# A nanobody against a DUF1365 domain-containing protein

Our target is a DUF1365 domain-containing protein from Gammaproteobacteria: MESSALSRIVVGRVMHRRRLPVENRFVYPVFFILINLEQLEGQRHWLLGINRRRPLAFHFKDYGDGRDPRIWVRERLVESGIDDCNGGLWLQTFPRVFGYLFNPVSFWYCQRSDGTVGAIVAEVNNTFGERHCYVLQPKPGDGSFTAVEAVKRLYVSPFYPVSGGYRFHFNVDFDAPRVRIDYYDQGQLKLNTAIWGRSKPLTDANLLIALLKQPLLTLGVTVRIHWQALRLWLKGVSLSHRTSSSIEEATK

Our starting nanobody, numbered sequentially along its chain: QVQLQESGGGLVQAGGSLRLSCAAAGRTSSIFGMGWFRQAPGKEREFVGTMYWYDDITYYADSVKGRFIISRDNAKNTVYLQMNSLKPEDTAVYYCAADEDFSFPSEEWDYWGQGTQVTVSS

Folding the sequences together gives this model.
């Protein structure tokens, strides 16, 4: 098995920058995995389970509609009229850590037969259990995934209307992946999120190092993320409640 | 609000080395990362490399990978570009840039230096 086709662990950071009402910025260490979905059955790790309970775990039920994510994502490509992504499938995601799942966003990198990425499927999960899916294509002309608007929305929450949009920026480099997600509401940039890092081979040694170096940081990041999500949820519920009431009154 | 000053440019023989410096002054606490760009005569400005201030992860253009090394001195708010194995094709005006956000090479960065000339003779 060629080393370039093997799954990877990425050691890096996440940045959140809130623009309104008061600007602030958080940067914290993370690790995530970059999985070759076409080689799942050929890779075995003591510390990472595929549909099995291990210190780190990747479960199909956590993605899309819970089926095999290879099948699910190819159906999304067909629905979007994309017929040239017949090559490899890579998934960037945060795995379960000791049974706990916090996975705000996942990306499928859908390759053409020549190995270039022809589409990216983004799955965004908020803390309210809502899952939104976007199929992204490279810009015409230069083939890049810089400043790519979310063009198709495959799932829309019926309980919280989506009033804004996402713009995605990718440097598709599996050795040093980086992505920035810009959230706009009413034409105003409200939130930036960046995820970046450097790949290492997905081995039990590197998995163990990541767990040992970050057990308290992982817990601290989880608590910090939940605290920030709760604060945003409380602000969002207050704003959404007023907006929804106004919209209902206006439409009646 | 942030001023950038490049230094260390000059004339060097092919195969030689040169180290550029970029000192940041002003309200530097908001800087997320710093990078280097260059512009050769008659060509568009091109990305050279970048470093984020939160870690040592660096990104380089393919044309300079393995030859150029970005480093920093946090105490002096200074970023360095160590250029090794220089070629005549590296002749350009080198610009330091800084951004308060996580910017991609194709985007407009917030702050720019005035540039420093690097000339590599054959």
């Amino acid at each position: 098995m060629e080393s370039s086709a093997l799954s990877r662990i990425v050691v890096g950071r996440v940045m959140h920058r809130r623009r309104l009402p008061v600007e602030n910025r958080f940067v914290y260490p993370v690790f995530f995995i970059l999985i070759n979905l076409e080689q799942l059955e050929g890779q075995r790790h003591w510390l990472l389970g595929i549909n099995r309970r291990r210190p780190l775990a990747f479960h199909f039920k956590d993605y899309g509609d819970g089926r095999d994510p290879r099948i699910w994502v190819r159906e999304r490509l067909v629905e979007s009229g994309i017929d040239d992504c017949n090559g490899g499938l890579w998934l960037q995601t945060f795995p379960r850590v000791f049974g706990y799942l916090f996975n705000p966003v996942s990306f499928w990198y859908c390759q053409r037969s020549d190995g270039t990425v022809g589409a990216i499927v983004a799955e965004v999960n908020n803390t309210f259990g809502e899952r939104h899916c976007y199929v992204l294509q490279p810009k015409p002309g230069d083939g890049s995934f810089t400043a790519v608007e979310a063009v198709k929305r495959l799932y829309v929450s019926p309980f919280y209307p989506v009033s804004g949009g996402y713009r995605f920026h990718f440097n598709v480099d599996f050795d040093a992946p980086r992505v920035r997600i810009d959230y706009y509401d009413q034409g105003q940039l409200k939130l930036n999120t960046a995820i970046w890092g450097r790949s290492k081979p997905l081995t039990d040694a590197n998995l163990l190092i990541a767990l040992l170096k970050q057990p308290l940081l992982t817990l601290g990041v989880t608590v910090r993320i939940h605290w920030q999500a709760l604060r945003l949820w409380l602000k969002g519920v207050s704003l959404s409640h007023r907006t929804s009431s106004s919209i209902e009154e206006a439409t009646k | 609000q942030v001023q950038l000053q490049e230094s260390g440019g000059g004339l060097v023989q092919a195969g030689g080395s040169l180290r550029l410096s970029c000192a940041a002054a002003g309200r530097t606490s908001s800087i997320f990362g710093m990078g280097w760009f260059r512009q050769a005569p008659g060509k568009e400005r091109e990305f050279v490399g970048t470093m984020y201030w939160y870690d040592d992860i660096t990104y380089y253009a393919d044309s300079v990978k393995g030859r150029f090394i970005i480093s920093r001195d946090n105490a002096k708010n200074t970023v360095y570009l160590q250029m090794n194995s220089l070629k005549p094709e590296d002749t350009a005006v080198y610009y330091c840039a800084a951004d308060e956000d996580f910017s991609f090479p194709s985007e407009e960065w917030d702050y720019w230096g005035q540039g420093t000339q690097v000339t590599v003779s054959s």

Every structure and outcome here is a computed prediction, and no binding has been measured.

## Step 1: Phe32Leu, Tyr52Phe, Asp101His

Once we introduce Phe32Leu, Tyr52Phe and Asp101His, the predicted interaction weakens sharply. In the parent sequence, CDR1's Phe32 rests against target Met15, Arg25 and Trp196. CDR2's Tyr52 hydrogen-bonds to target Arg178 and touches Trp196, while CDR3's Asp101 forms a salt bridge with target Arg19.

We remove a ring, a hydroxyl and a negative charge together, and the variant has no reliable pose, so we cannot say which loss matters. We keep the parent.

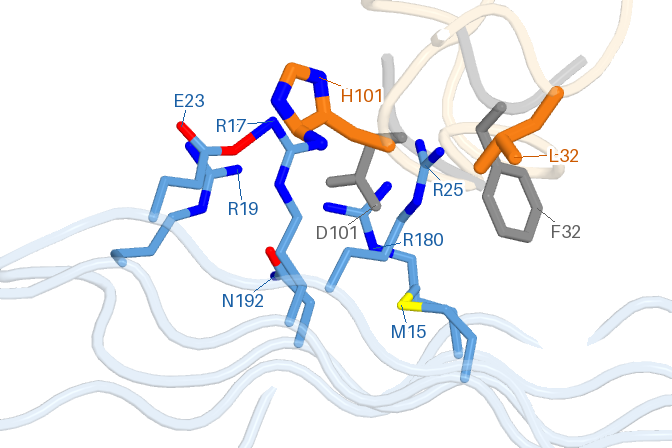
Asp101His and Phe32Leu near target Met15, Arg19 and Arg25, with old side chains gray, new ones orange and target residues blue. These views use one predicted model apiece and draw its polar contacts as dashes; the text follows the consensus of the predictions, so the two can differ.

## Step 2: Ser30Arg, Tyr59Phe

Ser30Arg with Tyr59Phe leaves the binder about as potent as before, by prediction. In CDR1, Arg30 keeps serine's backbone hydrogen bond to target Arg25 and adds a salt bridge to Glu23. But it brings positive charge close to target Arg17 and Arg25, and binder Glu100 loses its salt bridge to Arg17. These effects may cancel.

In CDR2, Phe59 lies against target Ala176 and Arg178 just as tyrosine does. Neither mutation is carried forward.

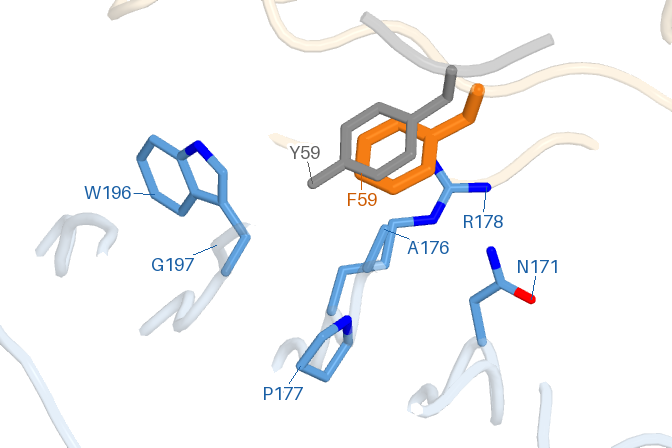
Tyr59Phe beside target Ala176 and Arg178.

## Step 3: Ile57Thr, Tyr59Ala, Ser103Asn

Set Ile57Thr, Tyr59Ala and Ser103Asn against the parent sequence, and the predicted advantage goes to the parent, which we keep. Its Ile57 contacts target Gly197, its Tyr59 covers Ala176 and Arg178, and its Ser103, in CDR3, only grazes Arg180. Shrinking both CDR2 side chains plausibly costs contact surface, but we have no dependable pose to check.

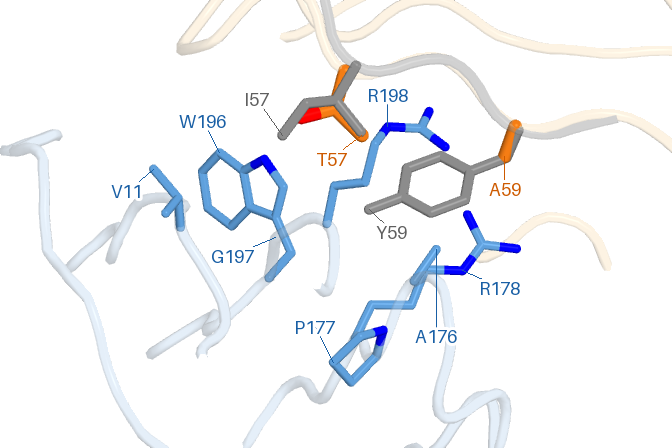
Ile57Thr and Tyr59Ala laid onto the parent's pose, near target Ala176, Arg178 and Gly197.

## Step 4: Tyr54Glu, Glu100Lys, Ser103Asn

The variant with Tyr54Glu, Glu100Lys and Ser103Asn is predicted to be a stronger binder. In CDR2, position 54 trades contact with target Val27 for a salt bridge to Arg13. The longer Asn103 hydrogen-bonds to target Arg180. Lys100 gives up glutamate's bonds to target Arg17 but keeps the backbone hydrogen bond to Arg25.

Other binder residues shift too. Tyr59 takes over from Tyr52 in hydrogen-bonding to target Arg178, Ile57 meets Arg198, and Phe32 leaves Met15 and Trp196. An acid and an amide suit this arginine-rich surface, though we cannot divide the credit. All three mutations enter the parent sequence.

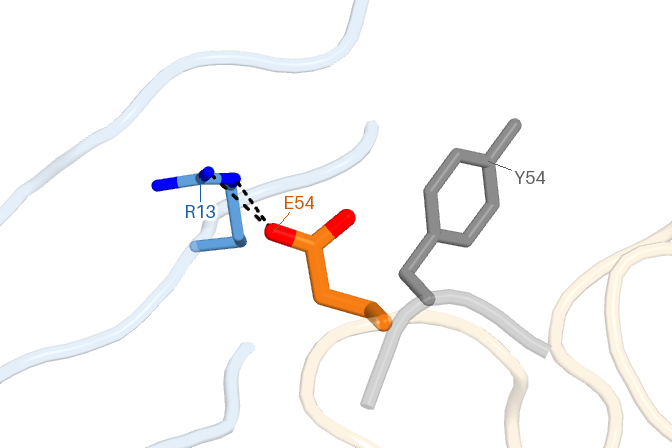
Tyr54Glu beside target Arg13, with the old binder laid onto the new pose.

## Step 5: Ile57Pro, Asp101Gly

With Ile57Pro and Asp101Gly in place, the modelled interaction becomes much weaker. The parent's Ile57 leans on target Arg198, and its Asp101 now forms salt bridges with Arg17, Arg19 and Arg180, plus a backbone hydrogen bond to Arg180.

Glycine removes that polar side chain and may loosen CDR3, while proline may distort CDR2. No convincing pose emerges, and the parent stays.

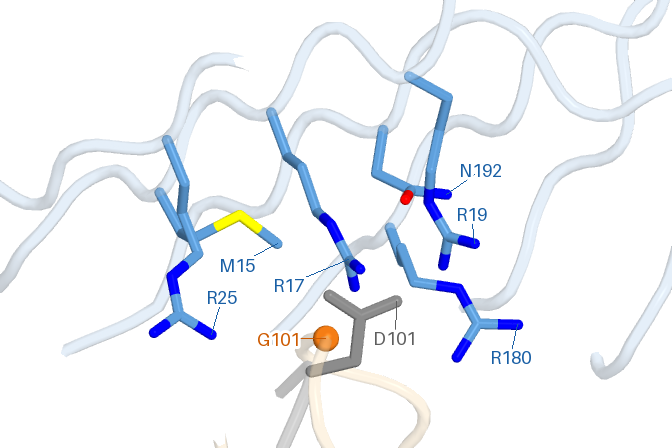
Asp101Gly among target Arg17, Arg19 and Arg180.

## Step 6: Tyr52Arg, Asp101Pro, Ser106Lys

Tyr52Arg, Asp101Pro and Ser106Lys render the binder far less potent in the prediction. In the parent, Tyr52 sits against target Arg178, Asp101 engages the arginine cluster, and CDR3's Ser106 touches target His169.

We are adding positive charge against a positive surface, and proline restricts a backbone that bonds to target Arg180. Either could hurt, but the pose is too uncertain to tell. We discard the set.

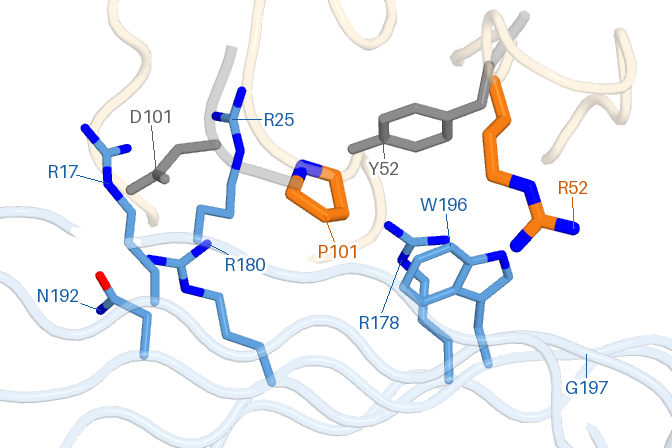
Asp101Pro and Tyr52Arg laid onto the parent's pose, near target Arg17, Arg178 and Arg180.

## Step 7: Asp55Trp, Phe104Gln

Compare Asp55Trp plus Phe104Gln with the parent sequence, and the prediction favors the parent by a wide margin. Its Asp55, in CDR2, makes a backbone hydrogen bond to target Arg198. Its Phe104, in CDR3, lies on target Asn171 and Arg178, with a backbone bond to the latter.

Tryptophan may crowd CDR2, and glutamine lacks the flat ring that suits an arginine neighbor. The variant cannot be placed reliably, and we move on without it.

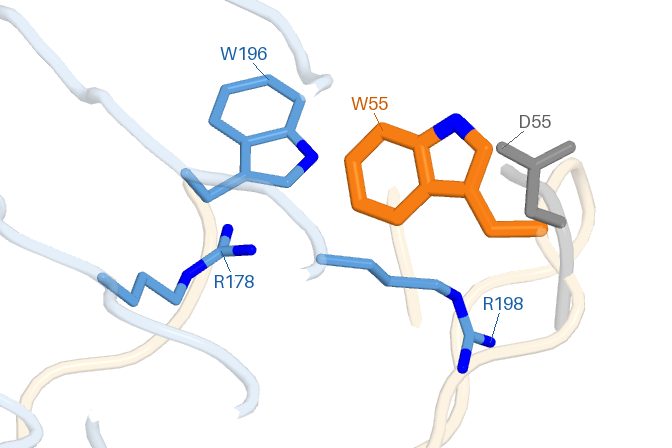
Asp55Trp laid onto the parent's pose, near target Trp196 and Arg198.

## Step 8: Ile57Met

As a variant of the parent sequence, Ile57Met is a stronger binder in the prediction. Both side chains rest against target Arg198, so the contacts alone don't explain the gain. Perhaps flexible, unbranched methionine fits better along the arginine's hydrocarbon stem. This mutation comes alone, so it earns the credit, and we carry it forward.

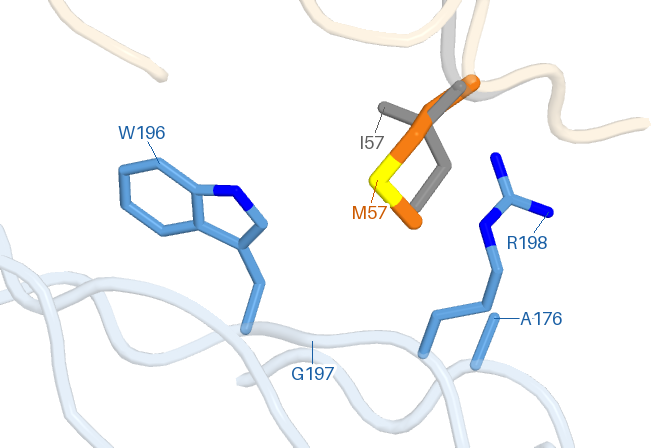
Ile57Met beside target Gly197 and Arg198.

## Step 9: Tyr52Gln, Asn103Glu

Once Tyr52Gln and Asn103Glu go in, the computed interaction weakens greatly. We lose the Tyr52 ring against target Arg178 and replace the amide that hydrogen-bonds to Arg180. Glutamate looks like a natural partner for that arginine, yet no trustworthy pose results. The lost ring or the longer acid could be responsible, and we keep the parent.

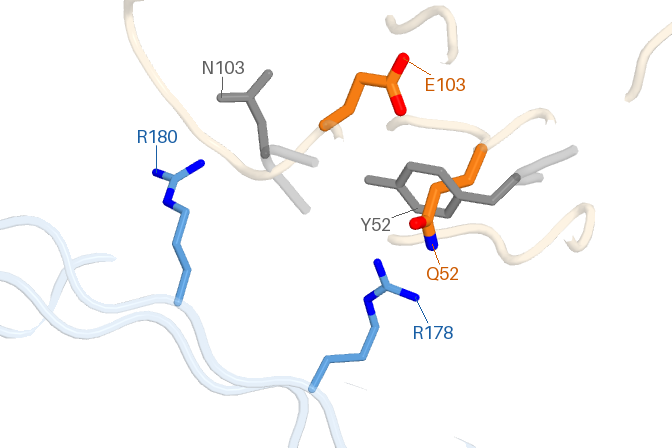
Tyr52Gln and Asn103Glu near target Arg178 and Arg180.

## Step 10: Tyr59Val

Tyr59Val makes the binder much less potent, as modelled. Tyrosine lies against target Arg178 and hydrogen-bonds to it, whereas valine merely brushes Asn171. Binder Phe104 also loses its backbone bond to Arg178, Asp101 its salt bridge to Arg180, and Phe32 its contact with Arg25. New contacts from binder Phe32 to target Trp196, and from Asp55 to Arg198, apparently don't compensate.

Recall that phenylalanine is tolerated here in step 2, which suggests the ring matters more than the hydroxyl. Tyr59 stays.

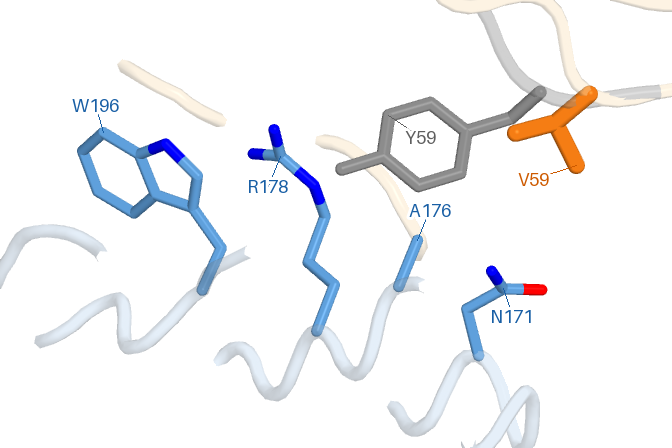
Tyr59Val near target Asn171 and Arg178.

## Step 11: Phe104Ser, Pro105Phe

Between the Phe104Ser, Pro105Phe variant and the parent sequence, the predicted advantage lies heavily with the parent. There, Phe104 and Pro105 together cover target His169, Phe170, Asn171 and Arg178. Moving the ring along by one position also removes proline's rigidity, which probably spoils the fit, though we get no firm pose to inspect. Both mutations are dropped.

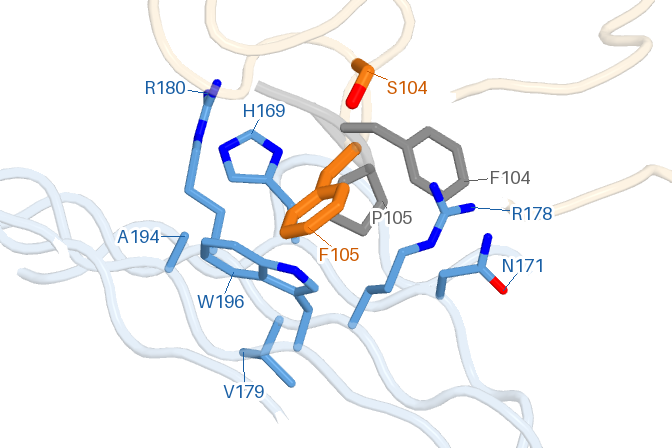
Pro105Phe and Phe104Ser near target His169, Asn171 and Arg178.

## Step 12: Tyr52Trp, Phe102Glu, Glu108Lys

The variant carrying Tyr52Trp, Phe102Glu and Glu108Lys is expected to be a far weaker binder. In the parent, Tyr52 meets target Arg178. In CDR3, Phe102 contacts target Met15 and Trp196 and bonds to Arg180 through its backbone, while Glu108 pairs with Arg167.

Lysine could repel that arginine, tryptophan could be too large, and glutamate replaces a hydrophobic contact. Without a credible pose we cannot separate them. The parent stands.

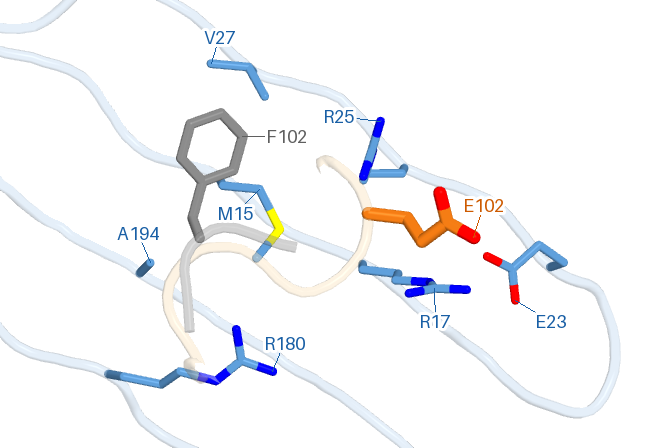
Phe102Glu laid onto the parent's pose, near target Met15, Arg17 and Arg25.

## Step 13: Asp101Asn, Phe102Asp

Once we introduce Asp101Asn and Phe102Asp, the predicted interaction strengthens. Notice that the negative charge moves along by one residue. Asn101 gives up aspartate's salt bridges but hydrogen-bonds to target Arg19. Asp102 leaves target Trp196, still touches Met15, and forms salt bridges with Arg17 and Arg25. Both keep their backbone bonds to Arg180.

Meanwhile, binder Glu54 switches from target Arg13 to Arg25, Asp55 hydrogen-bonds to Trp196, Tyr59 regains Ala176, and Lys100 loses its bond to Arg25. The charge may be better placed at 102, so step 12 need not reflect a dislike of acids there. We adopt the pair.

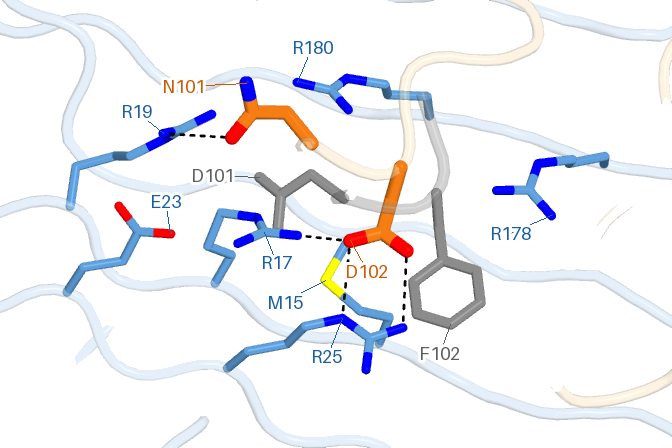
Asp101Asn and Phe102Asp among target Met15, Arg17, Arg19, Arg25 and Arg180.

## Step 14: Tyr59Glu, Pro105Asn

Tyr59Glu and Pro105Asn leave the binder with far lower predicted potency. The parent's Tyr59 covers target Ala176 and Arg178, and its Pro105 nestles against His169, Phe170, Asn171 and Arg178. Polar replacements probably cannot reproduce those fitted surfaces, even with an acid near an arginine. The pose is again uncertain, and we keep the parent.

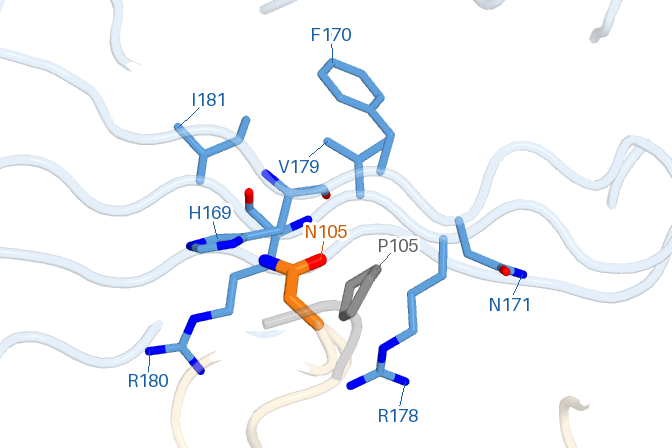
Pro105Asn laid onto the parent's pose, near target His169, Phe170, Asn171 and Arg178.

## What this target wants

Our best design comes from step 13 and carries Tyr54Glu, Ile57Met, Glu100Lys, Asp101Asn, Phe102Asp and Ser103Asn. It is predicted to bind far better than the start, with a confidently modelled interface.

Its sequence is: QVQLQESGGGLVQAGGSLRLSCAAAGRTSSIFGMGWFRQAPGKEREFVGTMYWEDDMTYYADSVKGRFIISRDNAKNTVYLQMNSLKPEDTAVYYCAADKNDNFPSEEWDYWGQGTQVTVSS

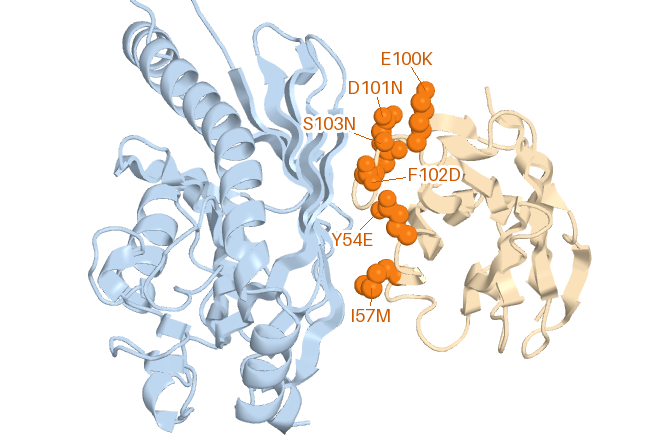
The final complex, with the target pale blue, the binder pale orange and side chains that differ from the start as orange spheres.

The predictions favor two treatments of this arginine-rich face. Around target Arg17, Arg19 and Arg25, they favor well-placed acids and polar groups: binder Glu54, Asp102 and Asn101, with the backbone at 101 and 102 holding Arg180. Around target Arg178 and the strand from His169 to Asn171, they favor rings: binder Tyr52, Tyr59, Phe104 and Pro105. Binder Met57 suits target Arg198, while Asp55 bonds to Trp196 and framework Lys65 pairs with Asp173.

The clearest thing to avoid is losing the ring at binder position 59. More tentatively, since those mutations come in groups, the predictions disfavor replacing Tyr52, Phe104 or Pro105, putting proline at 57 or 101, and placing positive charge opposite target Arg167 or Arg178.